A binder to this HMA domain-containing protein has to cover a chemically mixed surface. Across a helix, its neighbouring strand and nearby loops, leucine, valine and isoleucine side chains lie among charged and polar groups. Covering nonpolar atoms usually pays, while burying a polar group without a partner carries a cost, and here the two occur side by side.

The target sequence is: MTTVDALYRYSVPPTEAAVLALNNLREVYGVRRLTIDVAAKTVRVEYDATRFGEPVVRQLLRRAGLQIAEPETLVLPAPPPSPPAQPVSAPAKA

The starting binder is a nanobody: QVQLVESGGGLVQPGRSLRLSCAASGYDYQILIAAWYRQAPGKQRELVASISLLGRTKYADSVKGRFTISRDNGKNTVYLQMNSLKPEDTAVYYCNVDMTNYWGQGTQVTVSS

Numbering runs sequentially along each chain, with no antibody scheme. All structures and binding changes here come from computational predictions of the interface, and none is measured. Every swap is in the binder, and each mutant is compared with its parent, the best design up to that point.

## Mutant 1: Asp98Val

The likely effect of Asp98Val is that binding gets much weaker. In the parent, Asp98 of CDR3 lies against the target's Asn23, hydrogen-bonds to it through the backbone, and forms a salt bridge with target Arg26. The mutant yields no reliable bound structure, so we can only infer that a branched, nonpolar side chain suits this polar spot poorly. We keep the starting design.

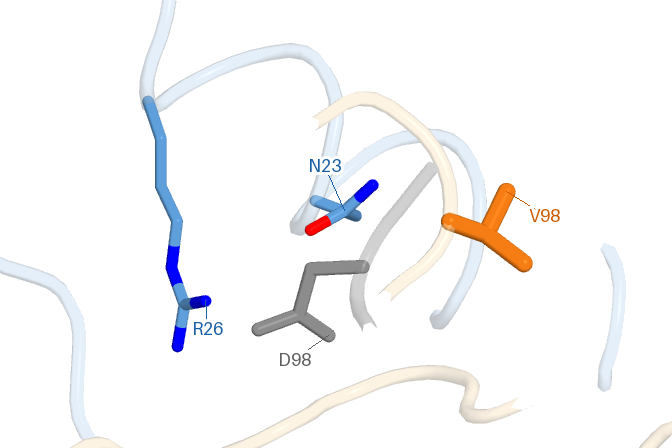
Asp98Val, overlaid on the parent's pose, near target Asn23 and Arg26, with the old side chain in gray, the new in orange and target residues in blue. The close-ups each come from a single predicted structure, whose polar contacts are dashed; the text goes by what most predictions agree on, which may be fewer bonds.

## Mutant 2: Arg56Lys + Asp98Asn

With Arg56Lys + Asp98Asn, predicted affinity is higher than the parent's. Lys56 in CDR2 rests against target Glu16, as arginine did. Asn98 gives up the salt bridge but keeps the backbone hydrogen bond to Asn23 and lies against both Asn23 and Arg26.

The binder also shifts: its Tyr27 gains a hydrogen bond to Arg26, while its Gln30 and Leu32 lose contact with that residue. We cannot divide the credit between the swaps, but position 98 evidently can do without a charge. This mutant becomes the parent.

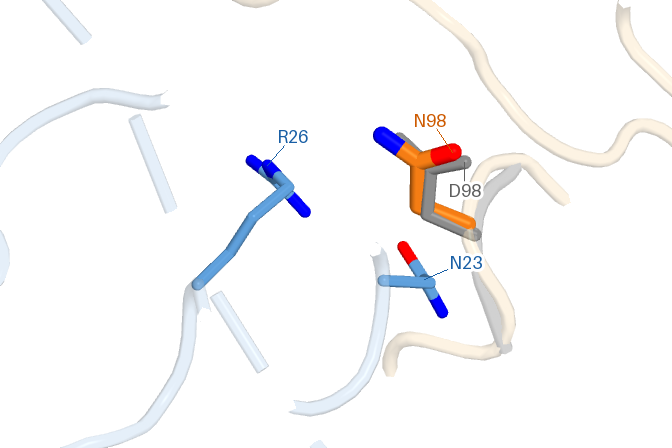
Asp98Asn beside target Asn23 and Arg26, with the old binder overlaid on the new pose.

## Mutant 3: Lys56Arg + Met99Arg

With Lys56Arg + Met99Arg, the binder is expected to grip the target about as well as before. Either basic residue at 56 lies against Glu16. In CDR3, Arg99 only grazes the target's Leu20 and Asn23, as methionine did. The pose moves, but neither swap finds a new partner, and the parent stays.

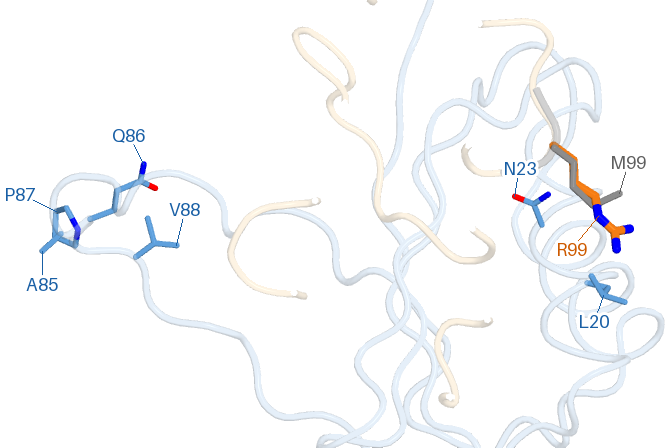
Met99Arg with target Leu20, Asn23 and the stretch from Ala85 to Val88.

## Mutant 4: Ser50Ile

Against the target, Ser50Ile makes for a far worse binder in the prediction. Ser50 in CDR2 has no consistent target contact, and the mutant has no dependable pose, so contacts do not explain the result. Perhaps the bulkier isoleucine disturbs the binder's own loops. We keep serine.

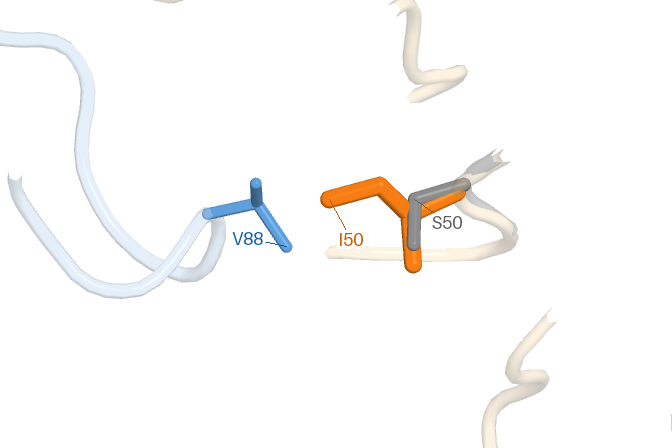
Ser50Ile, overlaid on the parent's pose, with target Val88.

## Mutant 5: Leu32Phe + Met99Gln

Taken as a pair, Leu32Phe + Met99Gln appears to favor binding in the model. Leu32 in CDR1 touches only the target's Leu22 and Asn23. Phe32 keeps these and reaches Val19 and Arg26 on the helix and Leu34 and Ile36 on the strand, so its broad, nonpolar ring spans the two elements.

Gln99 remains peripheral, brushing Leu20, Asn23 and Asn24. The pose shifts, and the binder's Ile33 loses contact with Asn23. The ring is the more plausible source of the gain, though it is not tested alone. Both swaps pass into the new parent.

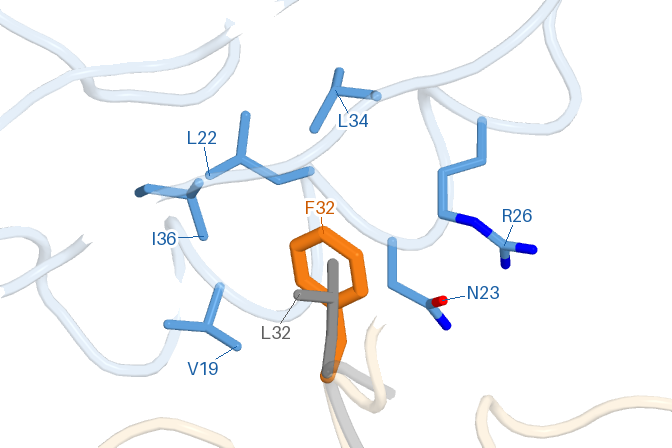
Leu32Phe among target Val19, Leu22, Asn23, Arg26, Leu34 and Ile36.

## Mutant 6: Ile33Phe + Lys56Arg

The likely effect of Ile33Phe + Lys56Arg is that binding gets neither stronger nor weaker. Ile33 in CDR1 rests on target Leu20, and phenylalanine extends this to Val19 and Asn23. Arg56 stays against Glu16, and the binder's Leu54 picks up target Thr15. Notice that added contact need not improve the prediction. The parent is unchanged.

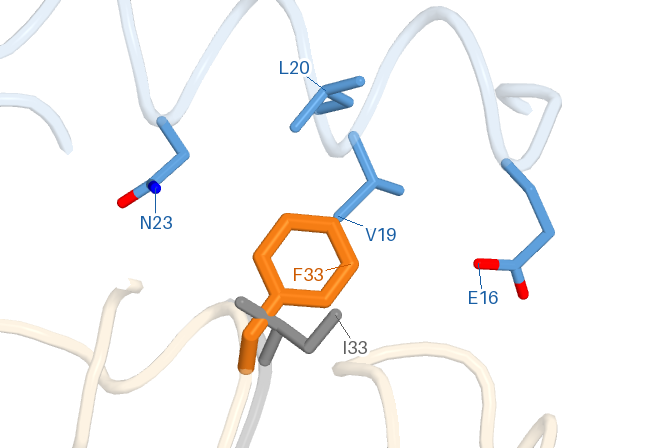
Ile33Phe near target Glu16, Val19, Leu20 and Asn23.

## Mutant 7: Tyr29Asp

For Tyr29Asp, computed affinity is higher than the parent's. Tyr29 in CDR1 now makes only glancing contact with target Arg26, whereas aspartate settles against it and forms a salt bridge. Because this is a lone swap, the gain belongs to position 29, most likely to the pairing of carboxylate and guanidinium. Arg26 has an acidic partner again, and we carry Asp29 forward.

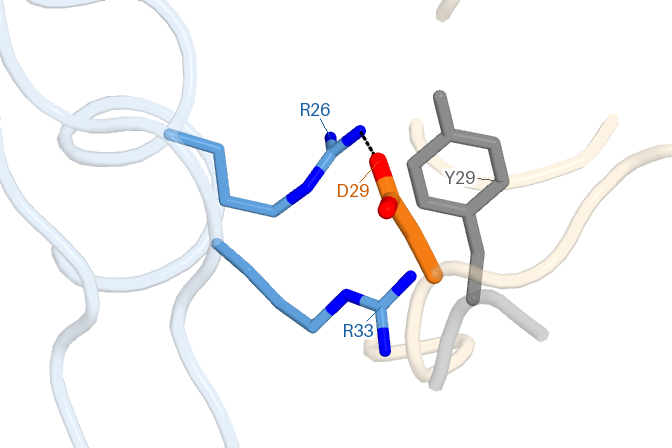
Tyr29Asp with target Arg26 and Arg33.

## Mutant 8: Asp29Thr + Lys56Arg

With Asp29Thr + Lys56Arg, the binder is predicted to grip the target less well. Neutral threonine loses the salt bridge and scarcely reaches Arg26, and the binder's Tyr27 loses its hydrogen bond there too. Arg56 keeps the usual Glu16 contact and has appeared in neutral mutants, so suspicion falls on the missing acid. The parent stands.

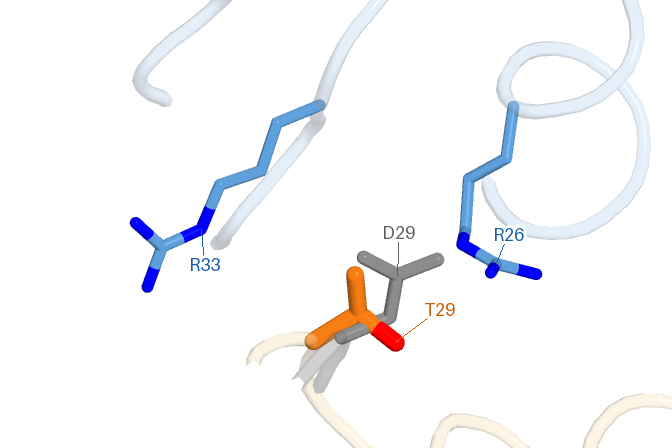
Asp29Thr with target Arg26 and Arg33.

## Mutant 9: Gln30Ile

Against the target, Gln30Ile makes for a much poorer predicted binder. Gln30 in CDR1 lies on the target strand at Thr35 and Ile36 and hydrogen-bonds to the Ile36 backbone. Isoleucine preserves the packing, but its side chain cannot make that bond.

New contacts elsewhere, from binder Asp28, Leu53 and Leu54 to target Arg33, Val38 and Thr15 respectively, do not compensate. We infer that this strand backbone needs a polar partner, and keep Gln30.

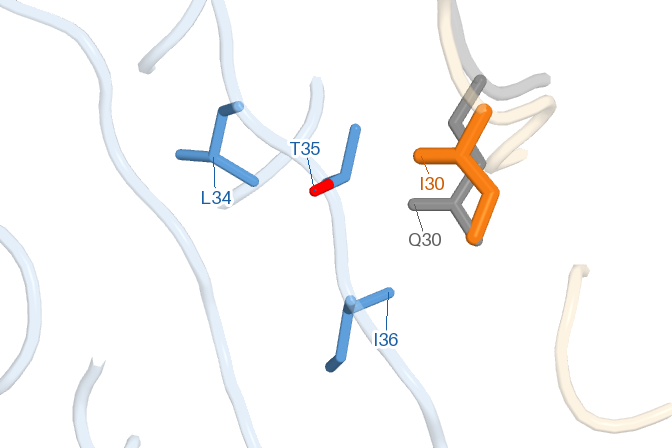
Gln30Ile beside target Leu34, Thr35 and Ile36.

## Mutant 10: Ile33Tyr + Lys56Arg

Taken together, Ile33Tyr + Lys56Arg appears to disfavor binding in the model. Where isoleucine touches Leu20, tyrosine covers Val19, Leu20 and Asn23 and hydrogen-bonds to the backbone of Glu16 and Leu20. Arg56 still rests on Glu16.

These contacts alone do not explain a loss. However, phenylalanine is tolerated alongside the same Arg56, which points to the hydroxyl. Removing its water may cost more than bonding to a helical backbone returns. Neither swap is kept.

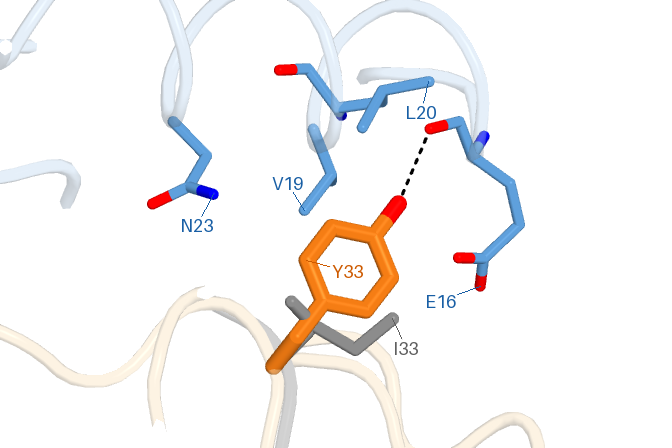
Ile33Tyr near target Glu16, Val19, Leu20 and Asn23.

## Mutant 11: Tyr27Asn + Leu53Gly

The likely effect of Tyr27Asn + Leu53Gly is that binding gets far weaker. In the parent, Tyr27 of CDR1 hydrogen-bonds to Arg26, and Leu53 of CDR2 skims the target's Val19, Ile36 and Val38. The mutant cannot be placed with confidence. Asparagine may be too short to reach Arg26, and glycine may loosen CDR2 while removing nonpolar cover, but we cannot separate these possibilities. The parent remains.

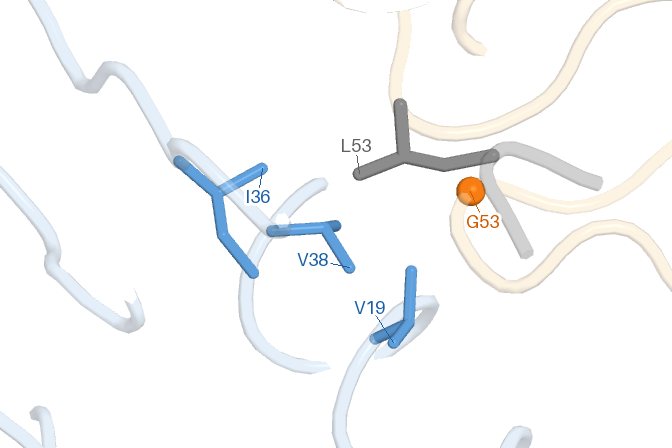
Leu53Gly with target Val19, Ile36 and Val38.

## Mutant 12: Phe32His + Leu54Ile

For Phe32His + Leu54Ile, predicted affinity is far below the parent's. Histidine gains hydrogen bonds to Arg26 and the Leu34 backbone but loses Val19 and Leu22. In CDR2, Leu54 covers the target's Pro14, Glu16, Val19 and Val38, whereas isoleucine, branching closer to the backbone, keeps only Glu16 and Val19.

The binder's Ser52 also loses its hydrogen bond to Glu16, although Leu53 gains contact with Ile36. Both swaps surrender nonpolar packing, so either could be responsible, and neither is kept.

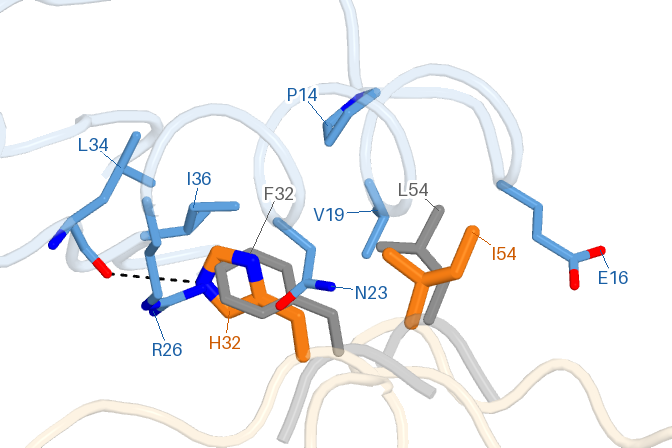
Phe32His + Leu54Ile with target Pro14, Glu16, Val19, Asn23, Arg26, Leu34 and Ile36.

## Mutant 13: Phe32Tyr + Ser52Tyr

With Phe32Tyr + Ser52Tyr, the modelled grip on the target is worse. Tyr32 retains the phenylalanine contacts and adds a hydrogen bond to the Leu34 backbone. In CDR2, Tyr52 trades serine's hydrogen bond to Glu16 for packing against Glu16, Val19 and Leu20.

Other binder residues readjust: Leu54 loses Glu16 and Val19, Gln30 loses Thr35, and Leu53 gains Ile36 and Val38. The ring at 52 may be crowding out Leu54, though a cost from the hydroxyl at 32 is also possible. We keep the parent.

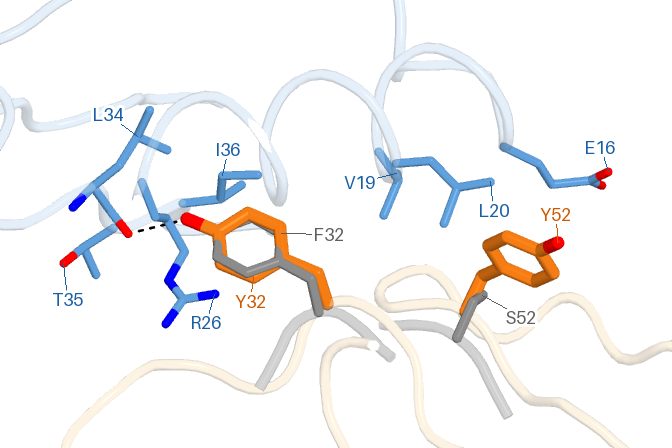
Phe32Tyr + Ser52Tyr with target Glu16, Val19, Leu20, Arg26 and Leu34 to Ile36.

## Mutant 14: Leu54Asn + Gln99Lys

Against the target, Leu54Asn + Gln99Lys is expected to make a far worse binder. Asn54 hydrogen-bonds to the Pro14 backbone, but of leucine's packing partners it keeps only Val19. Lys99 stays marginal, near Leu20 and Asn23.

A new salt bridge from binder Lys58 to Glu16 and a backbone hydrogen bond from binder Asp28 to Arg33 do not rescue the design. Since position 99 contributes so little contact, lost nonpolar cover at 54 is the likelier cause. The parent stays.

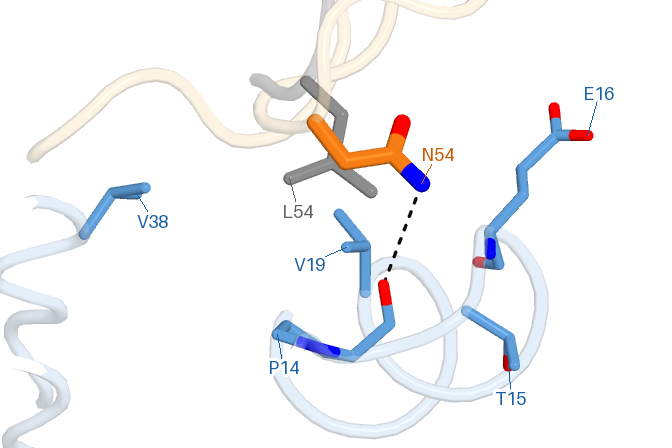
Leu54Asn with target Pro14, Thr15, Glu16, Val19 and Val38.

## Mutant 15: Ala34Ser + Lys56Arg

Taken as a pair, Ala34Ser + Lys56Arg appears binding-neutral in the model. Neither alanine nor serine at this CDR1 position holds a steady target contact, and Arg56 again lies on Glu16. The binder's Asp28 gains a backbone hydrogen bond to Arg33 without evident benefit. We do not adopt these conservative swaps.

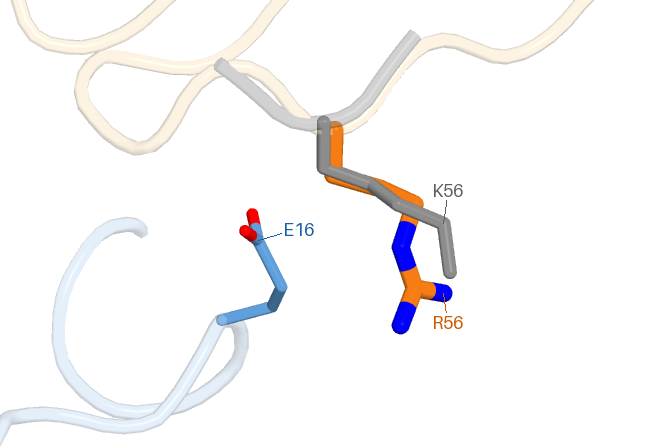
Lys56Arg beside target Glu16.

## Mutant 16: Leu53Glu

The likely effect of Leu53Glu is that binding gets much weaker. Leu53 only lightly touches Val19, Ile36 and Val38, yet with glutamate no credible pose emerges. A carboxylate facing these nonpolar side chains would plausibly lose water without finding a partner. Even a lightly engaged position can restrict the chemistry allowed, and leucine stays.

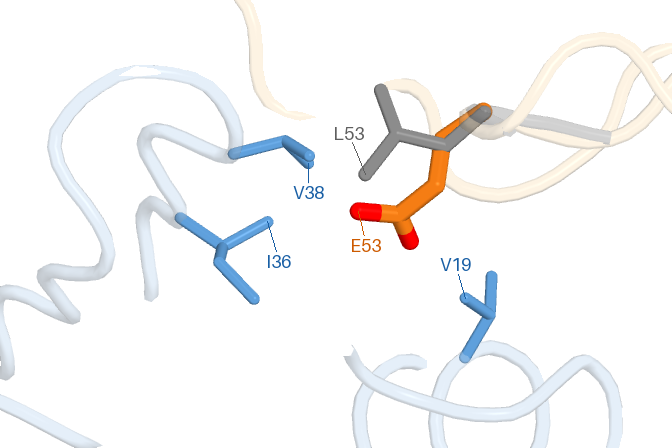
Leu53Glu, overlaid on the parent's pose, near target Val19, Ile36 and Val38.

## Mutant 17: Leu54Phe + Asn98Gln

For Leu54Phe + Asn98Gln, computed affinity is much lower than the parent's. Phe54 keeps Pro14, Val19 and Val38 and reaches the target's Tyr10 and Ile36, but leaves Glu16. The longer Gln98 adds a hydrogen bond to Asn23 while losing Arg26.

Elsewhere in the binder, Ser52 loses its bond to Glu16, Gln30 trades Thr35 packing for a backbone hydrogen bond to Arg26, and Leu53 gains Ile36 and Val38. Either larger side chain might upset the fit, and we keep neither.

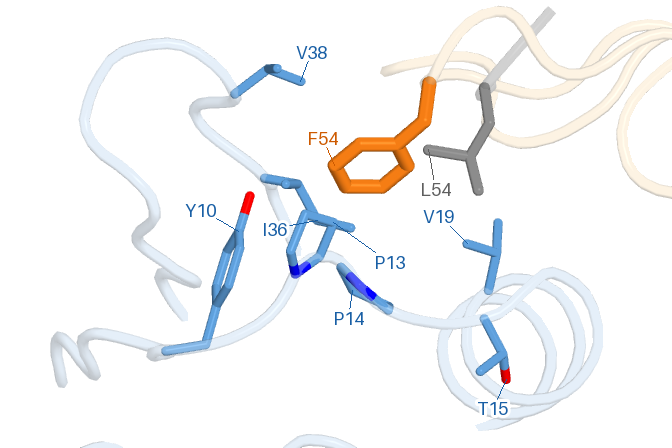
Leu54Phe with target Tyr10, Pro14, Val19, Ile36 and Val38.

## What the target wants from a binder

The best design is mutant 7, which carries Tyr29Asp + Leu32Phe + Arg56Lys + Asp98Asn + Met99Gln. It is predicted to bind far better than the starting nanobody, and its interface is modelled with confidence.

Its sequence is: QVQLVESGGGLVQPGRSLRLSCAASGYDDQIFIAAWYRQAPGKQRELVASISLLGKTKYADSVKGRFTISRDNGKNTVYLQMNSLKPEDTAVYYCNVNQTNYWGQGTQVTVSS

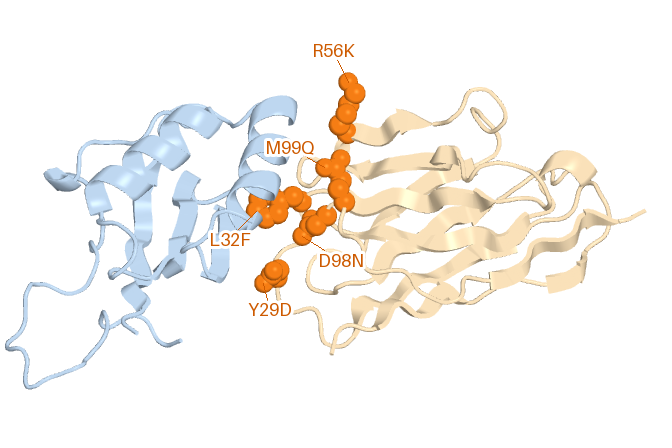
The final complex, with the target in pale blue, the binder in pale orange and side chains that differ from the start as orange spheres.

The predictions favor a nonpolar centre. The binder's Phe32 spans the target's helix and strand, Leu54 covers Pro14, Val19 and Val38, Ile33 rests on Leu20, and Leu53 borders the same nonpolar surface. Every mutant with a polar replacement at one of these positions fares worse, although most also carry a second swap.

Around that centre, the predictions favor well-placed polar groups. The clearest cases are an acid at binder position 29 for target Arg26 and glutamine at 30 for the target's Ile36 backbone. Binder Tyr27 and Asn98 also meet Arg26, with Asn98 holding Asn23 as well, while Asp28 pairs with target Arg33 and the small Ser52 bonds to Glu16. Position 56 appears to accept lysine or arginine, and positions 34 and 99 seem tolerant of the swaps tried.

The changes to avoid, on these predictions, are a nonpolar branched residue at 30 or 98, a negative charge at 53, isoleucine at 50, and probably extra bulk at 52 or 54. A new hydrogen bond is no reason to give up nonpolar packing that already fits.